Nanobody design against bacterial inosine-5'-monophosphate dehydrogenase

This site on bacterial inosine-5'-monophosphate dehydrogenase poses a problem of mixed chemistry. Its helices and loops place isoleucine, leucine, methionine and phenylalanine side chains close to acidic ones. Covering nonpolar surface is generally favorable, while taking water away from a charged group has a cost, and a binder here meets both kinds of surface at once.

Target sequence: MTVARILAEKGSSVITVSPDRTLDEAIHLLADKSIGAVVVTNADGTVAGIISERDIMRVLARHGGASFDERVSAHMTTKVVTCTRTATIEDVMETMTNGRFRHIPVCEEGKLVGMISIGDVVKRRIATVEAEHQAMRDYITMA

The binder is a nanobody (VHH) of 113 residues, with this starting sequence: DVQLVESGGGLVQPGGSLRLSCAASESIARMPLLAWYRQGPGEQRELVAVIFRSGSEWYADSVKGRFTISRDNAKNMVYLLMSNLRPEDTAVYYCNRFSSKPWGQGTQVTVSS

This is the structural model for those sequences.
């Protein structure tokens, strides 16, 4: 199963924010949309960074809530690992595990086209394993 | 349109304990963070504690070590356990999900001898 398949099933729409917005605005967006991360995009559609629960925790630990008036660009994760639509679930799982990422932006030709969460990957991996198990059970029980 | 309703406030002696509750009208399991704020007389509302979906917690320096935030996803509840209360903890306490939605009524905590 590929990233392209996952995006087709969940949708490729991605919630984004400009680097010029405040951290408070990004946090409210996370809360209002019930999402775990927001991709920070430049005007040309390229990925500038990501703001996640981990980033918010880091800001709170170092500076408290007063820093929420500062720009997203000052606090976002800028070393963002991305994938393409042709990546497999296994490729994405390996990337997330090695980097300890919970979200990975999907880019094509330098432009953001979607995002995959660890939940997206795990859900589909479990479904695949269950289908394989059921197919094996059916084969064994044929009369 | 999630509604968050605070309760559990009251009058307590200095050094006492109190547990605040926040009941949600919908599931909180998918909310990335939930928070308690407080507003003292003539003061601006301040962030007190945050709990993330991952279970990670943050506390303002003024309450660290005395307050504990928790969540029960099955009951759609958020709690604030307050210990070793001081007169300066006197405030209306609010539960919020870092949303632009209006604040609830809050629950009054008064620490007085």
């Amino acid at each position: 199963m590929t990233v392209a398949r996952i995006l087709a099933e969940k949708g490729s729409s991605v919630i984004t924010v400009s680097p010029d917005r405040t951290l408070d605005e990004a946090i409210h967006l996370l809360a209002d949309k019930s999402i775990g991360a927001v991709v920070v995009t430049n005007a040309d559609g390229t990925v500038a960074g990501i703001i996640s629960e981990r980033d918010i925790m880091r800001v709170l630990a170092r500076h408290g809530g007063a820093s929420f008036d500062e720009r997203v660009s000052a606090h976002m994760t800028t070393k963002v690992v991305t994938c393409t639509r042709t990546a497999t679930i296994e490729d994405v799982m390996e990337t997330m595990t090695n980097g300890r990422f919970r979200h990975i932006p999907v880019c094509e030709e330098g432009k953001l086209v979607g995002m995959i969460s660890i939940g997206d990957v795990v859900k589909r991996r479990i479904a695949t394993v269950e289908a394989e198990h059921q197919a094996m059970r059916d084969y064994i029980t044929m009369a | 349109d999630v509604q968050l309703v605070e309760s559990g406030g009251g009058l307590v002696q200095p050094g006492g304990s109190l547990r605040l509750s926040c009941a949600a009208s919908e599931s909180i399991a998918r909310m990335p963070l939930l928070a308690w704020y407080r507003q003292g007389p003539g003061e601006q509302r301040e962030l007190v504690a945050v709990i993330f979906r991952s279970g990670s917690e943050w506390y303002a320096d003024s309450v660290k070590g005395r307050f504990t935030i928790s969540r029960d996803n099955a009951k759609n509840m958020v709690y604030l356990l307050m210990s070793n209360l001081r007169p300066e903890d006197t405030a209306v306490y609010y539960c919020n999900r870092f949303s632009s939605k209006p604040w609830g009524q809050g629950t009054q905590v008064t620490v007085s001898s």

All structures and outcomes described here are computed predictions that have not been checked by measurement. Numbering is sequential along each chain and follows no antibody scheme.

In the starting model, the binder's CDR1 places Pro32 against target Leu30, Ala31, Ser34 and Ile35, and Leu33 against target Ile27 and Ile56. In CDR2, Val50, Phe52 and Trp58 gather around target Leu60, while Ser54 hydrogen-bonds to target Glu53. In CDR3, Phe98 rests on target Ile27 and Phe68, and Arg97 and Ser99 form hydrogen bonds. Each variant is made from, and compared with, the best design so far, called the parent sequence.

1. The modeled complex suggests that R30Y+S99R tightens binding. Binder Ser99 hydrogen-bonds to target Asp32, whereas the longer, positive arginine forms salt bridges with target Asp24 and Asp69, along with a backbone hydrogen bond to His28. Binder Arg97 now pairs with target Asp32, and binder Ser54 loses its backbone bond to target Glu53. Binder position 30 only grazes target Ser34 with either residue, so S99R is the likelier contributor. Both mutations are carried forward.

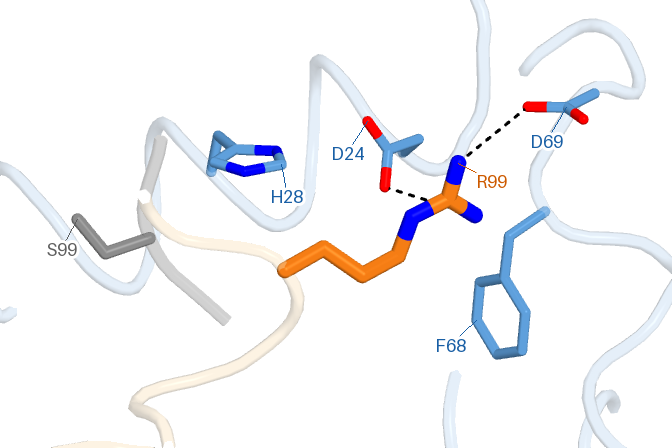
S99R beside target Asp24, His28, Phe68 and Asp69, with the old binder laid onto the new pose, the old side chain gray, the new one orange and target residues blue. These views use one predicted model apiece and draw its polar contacts as dashes; some don't hold up in repeat predictions, and the text doesn't count them.

2. W58Y is classed as neutral for predicted affinity. Binder Trp58 lies against target Leu60 and Gly64 and hydrogen-bonds to the Leu60 backbone. Tyrosine keeps only the packing against Leu60, which suggests that this is the useful part of the interaction. The parent sequence stays.

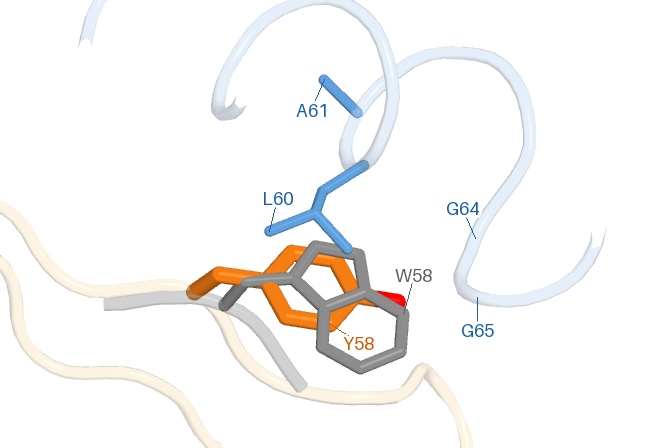
W58Y beside target Leu60, Ala61, Gly64 and Gly65.

3. What W58R+F98P does is sharply reduce predicted binding. The binder can no longer be placed reliably, so its new contacts are unknown. The mutations remove aromatic rings from target Leu60, Ile27 and Phe68, and proline may also distort CDR3 where it makes a backbone hydrogen bond to target His28. Either could be responsible, and neither is kept.

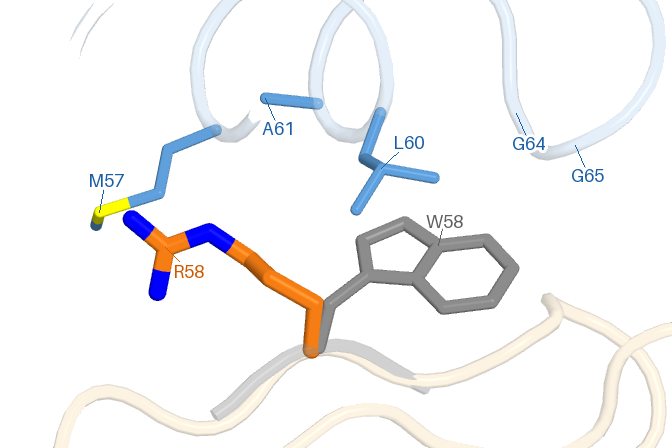
W58R laid onto the earlier design's pose, near target Met57, Leu60, Ala61, Gly64 and Gly65.

4. For S54T+F98L, predicted affinity is far lower than for the parent sequence. Binder Thr54 retains the hydrogen bond to target Glu53, and Leu98 still meets target Ile27 and Phe68, although binder Pro32 leaves target Leu30. These small changes do not explain so large a loss. Leucine may fill the space less well than a flat ring, but its effect is not isolated. The pair is dropped.

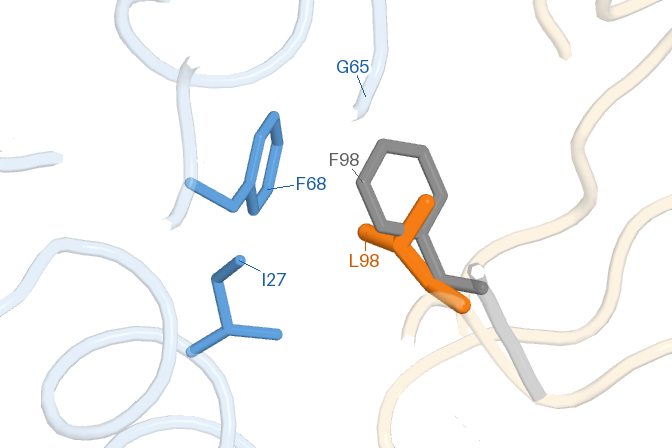
F98L near target Ile27, Gly65 and Phe68, with the old binder laid onto the new pose.

5. With L33E, the modeled complex seems much more loosely bound. Binder Leu33 sits against target Ile56, whereas the glutamate variant has no dependable placement. The likely cause is the cost of pressing a carboxylate against nonpolar surface. Leucine stays.

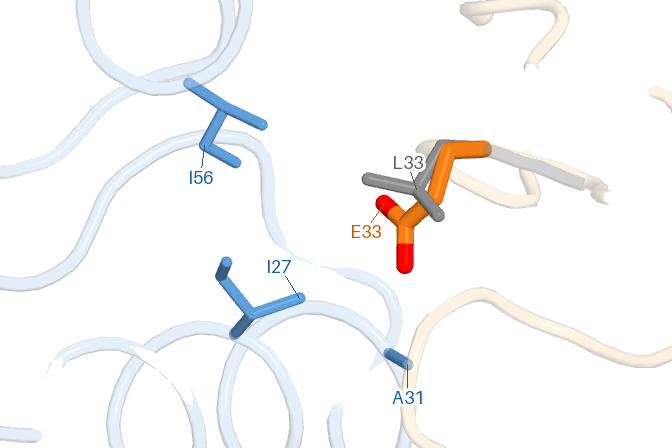
L33E laid onto the earlier design's pose, near target Ile27, Ala31 and Ile56.

6. The modeled complex suggests that F52D+W58Y tightens binding. Binder Phe52 spans target Glu53, Ile56, Met57 and Leu60, while aspartate touches only Glu53 and Met57 and brings like charges together. Around it, however, binder Tyr58 reaches target Ala61, Val50 reaches target Met57, and Pro32 and Arg53 engage target Glu53. Some polar bonds made by binder Ser54, Arg97 and Arg99 are lost. Since W58Y alone is neutral, the gain probably depends on F52D, perhaps because removing the ring lets its neighbors settle closer. Both mutations are carried forward.

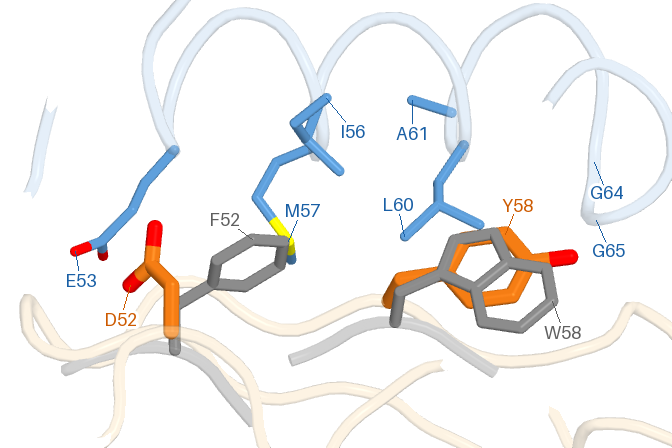
F52D+W58Y with target Glu53, Ile56, Met57, Leu60, Ala61, Gly64 and Gly65.

7. L33E+F98Y is predicted to be strongly affinity-reducing. In the parent sequence, binder Leu33 covers target Ile56 and Met57, and Phe98 sits among target Ile27, Ile56, Leu60 and Phe68. The variant yields no trustworthy arrangement. L33E was already damaging alone, so little can be concluded about the tyrosine. Neither is kept.

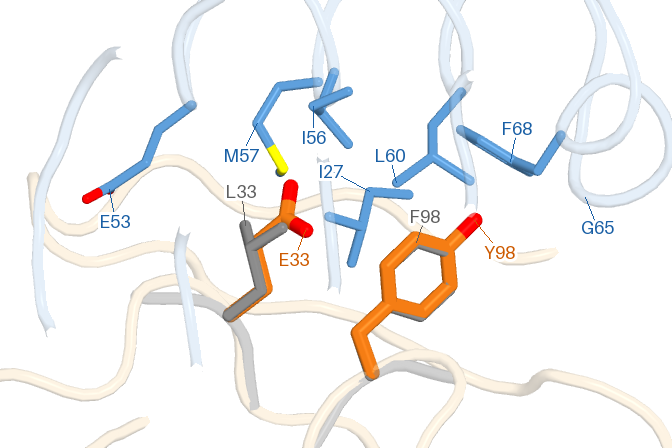
L33E+F98Y laid onto the earlier design's pose, near target Ile27, Glu53, Ile56, Met57, Leu60 and Phe68.

8. The effect of P32K+R99K is a large drop in predicted binding. Binder Pro32 contacts target Leu30, Ala31 and Glu53, but lysine lies against target Ile35 and Gly36 instead. Binder Lys99 preserves the salt bridge to target Asp24 while losing the backbone bond to His28. Both the loss of proline's compact fit and the change in CDR3 could matter. The parent sequence stays.

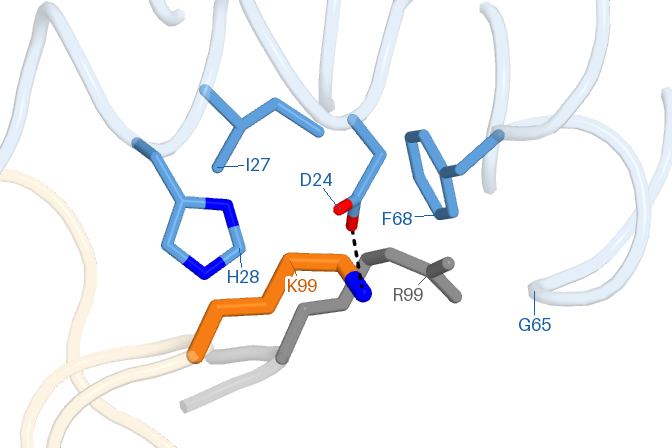
R99K beside target Asp24, Ile27, His28, Gly65 and Phe68.

9. For Y58I, computed affinity is lower. Isoleucine retains the tyrosine's contacts with target Leu60 and Ala61 and even adds Met57, while binder Asp52 stops packing against target Glu53. With tryptophan and tyrosine performing alike earlier, a flat ring seems to suit this helix surface better than a branched chain. Tyrosine stays.

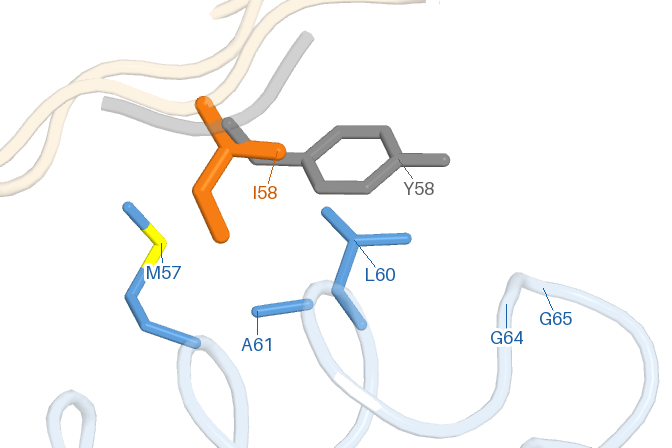
Y58I beside target Met57, Leu60, Ala61, Gly64 and Gly65.

10. With S56D, the modeled complex seems just as tightly bound. This CDR2 position only brushes target Met57 with either side chain, so the added charge probably remains in water. The mutation is not adopted.

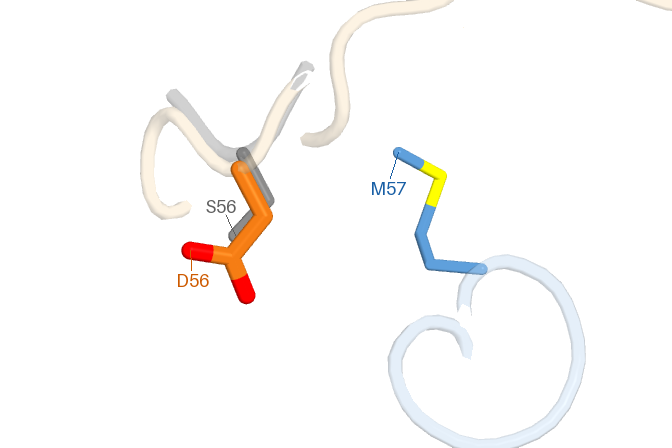
S56D beside target Met57.

11. The modeled complex suggests that R53N leaves binding about the same. Binder Arg53 in CDR2 meets target Glu53 through packing, a salt bridge and a backbone hydrogen bond. Asparagine keeps only the backbone bond, so the salt bridge appears to bring little net benefit. The parent sequence stays.

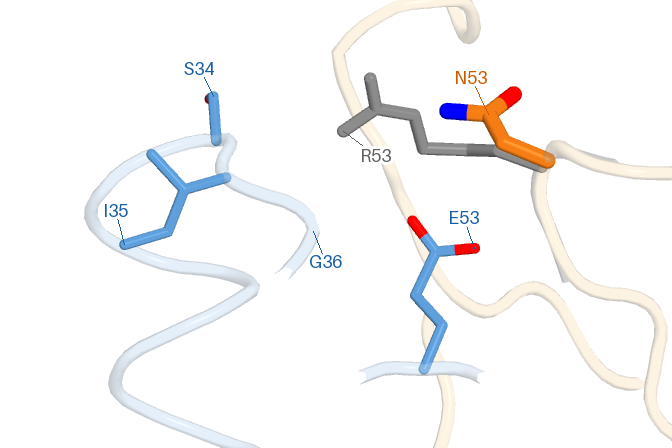
R53N beside target Ser34, Ile35, Gly36 and Glu53.

12. P32A+F98Y is classed as strongly reducing predicted affinity. Binder Ala32 still touches target Glu53 but gives up Leu30 and Ala31. Binder Tyr98 retains target Ile27, Leu60 and Phe68 but loses Ile56. Reduced coverage by CDR1 and a hydroxyl in nonpolar surroundings are both plausible causes. Neither mutation is kept.

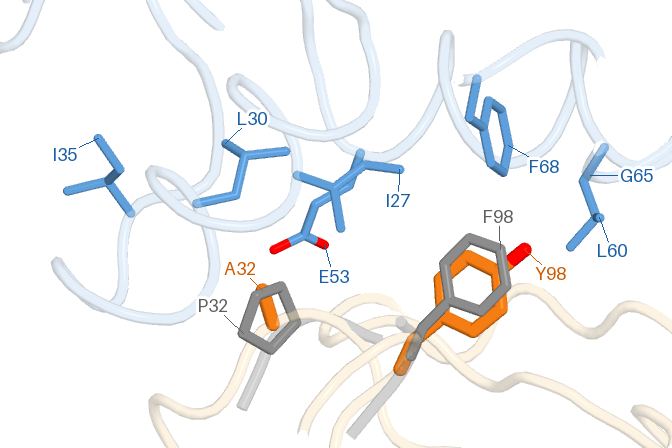
P32A+F98Y with target Ile27, Leu30, Ile35, Glu53, Leu60, Gly65 and Phe68.

13. What V50A+Y58L does is greatly weaken predicted binding. Binder Val50 normally covers target Met57 and Leu60, and Tyr58 covers target Leu60 and Ala61. The variant's position on the target is uncertain, but shortening one side chain and removing the other's ring probably leaves this helix poorly covered. The pair is dropped.

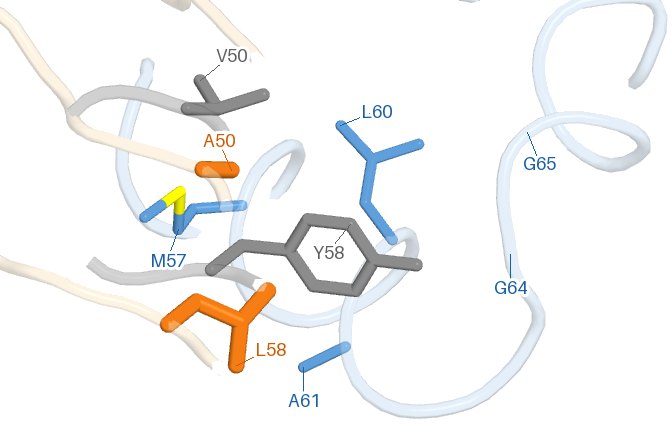
V50A+Y58L with target Met57, Leu60, Ala61, Gly64 and Gly65.

14. For D52A+R97S, predicted affinity is similar to that of the parent sequence. Binder Ala52 keeps contact with target Met57 and removes the like charge beside Glu53, while binder position 97 only skims target Ala31 either way. Binder Leu47, Ser56 and Tyr58 gain contacts, but Phe98 loses target Ile56 and Leu60. Unless the mutations offset each other, neither charge is essential, which fits the idea that small size is what helps at position 52. The parent sequence stays.

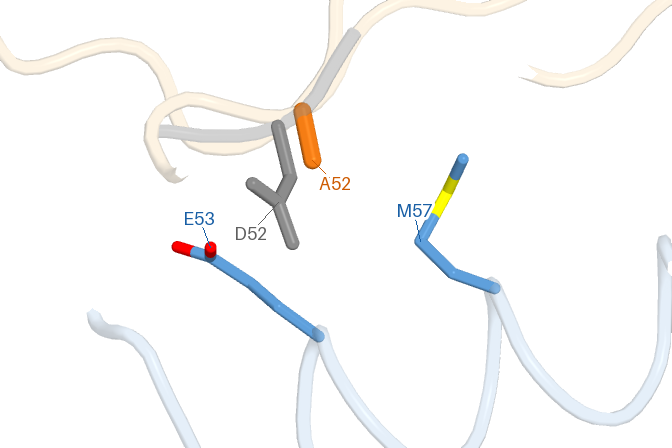
D52A beside target Glu53 and Met57.

15. With L33D+D52H, the modeled complex seems far more loosely bound. No reliable binding geometry emerges. As with L33E, an acid replaces the binder leucine facing target Ile56 and Met57, which could be enough to explain the loss. Histidine also restores bulk near target Glu53, but its share is unknown. Neither is kept.

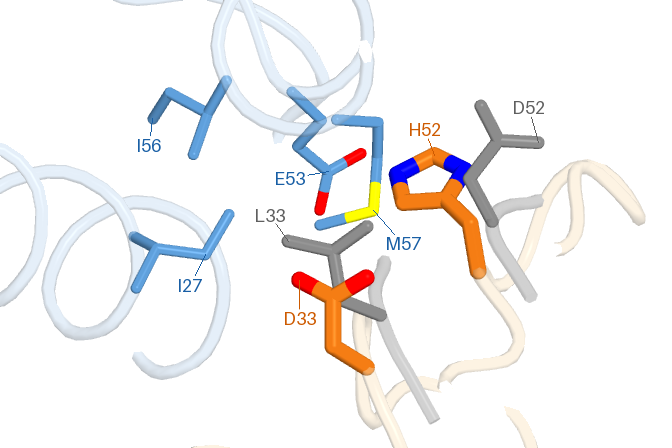
L33D+D52H with target Ile27, Glu53, Ile56 and Met57.

16. The modeled complex suggests that R53T tightens binding. Threonine preserves the packing and backbone hydrogen bond with target Glu53 and replaces the salt bridge with a side-chain hydrogen bond. Binder Leu33 also reaches target Glu53, while Arg99 loses its packing against target Asp24. Because asparagine brings no gain, removing arginine is unlikely to be the whole reason, and a short, branched hydroxyl side chain probably fits this glutamate particularly well. R53T is carried forward.

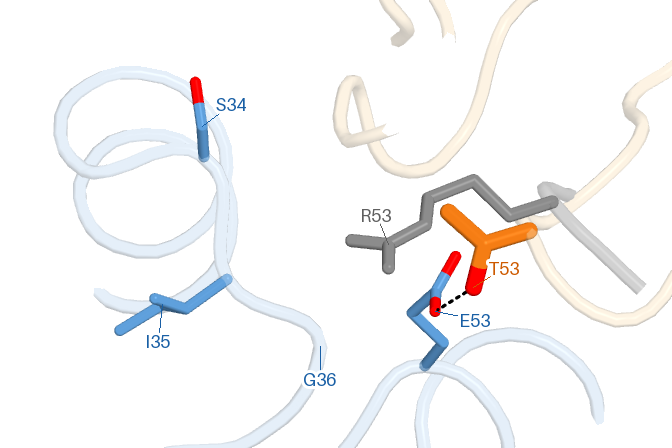
R53T beside target Ser34, Ile35, Gly36 and Glu53.

17. S56D, applied to the new parent sequence, is classed as neutral for predicted affinity. Binder position 56 again makes only glancing contact with target Met57. A new backbone hydrogen bond between binder Leu33 and target Glu53 brings no evident benefit, and serine stays.

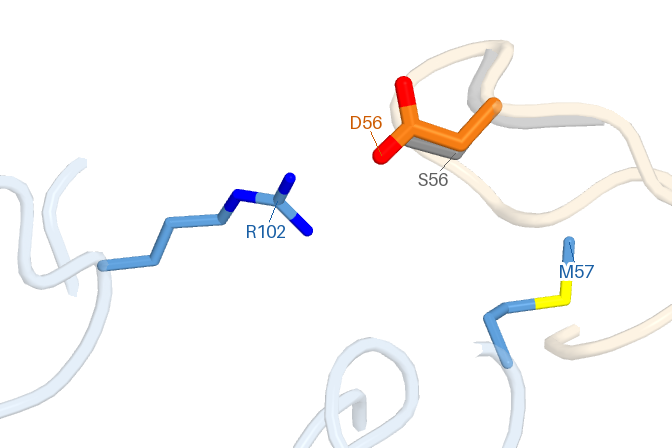
S56D beside target Met57 and Arg102.

18. What Y30R does is leave predicted binding about as it was. Restoring the original CDR1 arginine turns a marginal contact with target Ser34 into a closer one, and binder Asp52 gains a salt bridge with target Arg102. The unchanged outcome supports S99R as the source of the gain in variant 1, although the surrounding sequence now differs. Tyrosine stays.

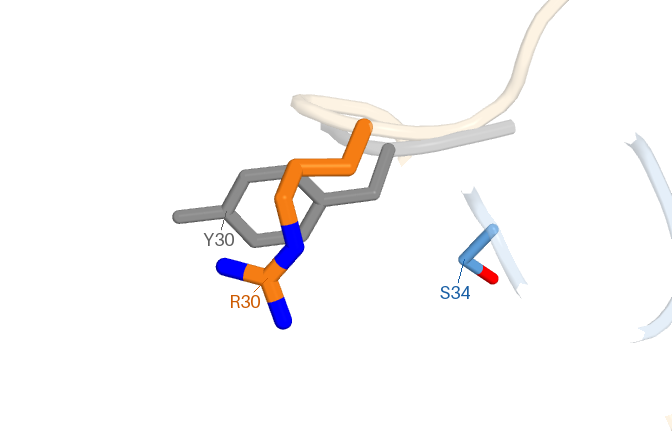
Y30R beside target Ser34.

The best design is variant 16, which carries R30Y+F52D+R53T+W58Y+S99R. It is predicted to bind far better than the starting design, and its interface is modeled with confidence.

Final sequence: DVQLVESGGGLVQPGGSLRLSCAASESIAYMPLLAWYRQGPGEQRELVAVIDTSGSEYYADSVKGRFTISRDNAKNMVYLLMSNLRPEDTAVYYCNRFRSKPWGQGTQVTVSS

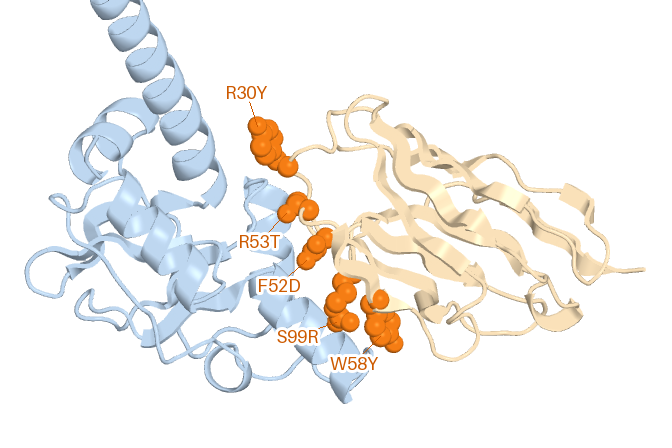
The whole final complex, with the target pale blue, the binder pale orange and the side chains that differ from the start as orange spheres.

The predictions favor a binder that covers the target's nonpolar surface with closely fitted hydrophobic side chains. These are Leu33 against target Ile56 and Met57, Phe98 among target Ile27, Ile56, Leu60 and Phe68, and an aromatic ring at position 58 over target Leu60. Binder Pro32 and Val50 complete this surface. The evidence is direct for positions 33 and 58, whereas positions 32, 50 and 98 change only in paired mutations.

Around that core, the predictions favor arginine at binder position 99 to reach target Asp24, threonine at 53 to hydrogen-bond with target Glu53, and probably a small residue at 52. Binder positions 30, 56 and 97 appear tolerant of the substitutions tried. The changes to avoid, according to the models, are an acid at binder position 33, an aliphatic replacement for the ring at 58 and, less certainly, departures from Pro32, Val50 and Phe98.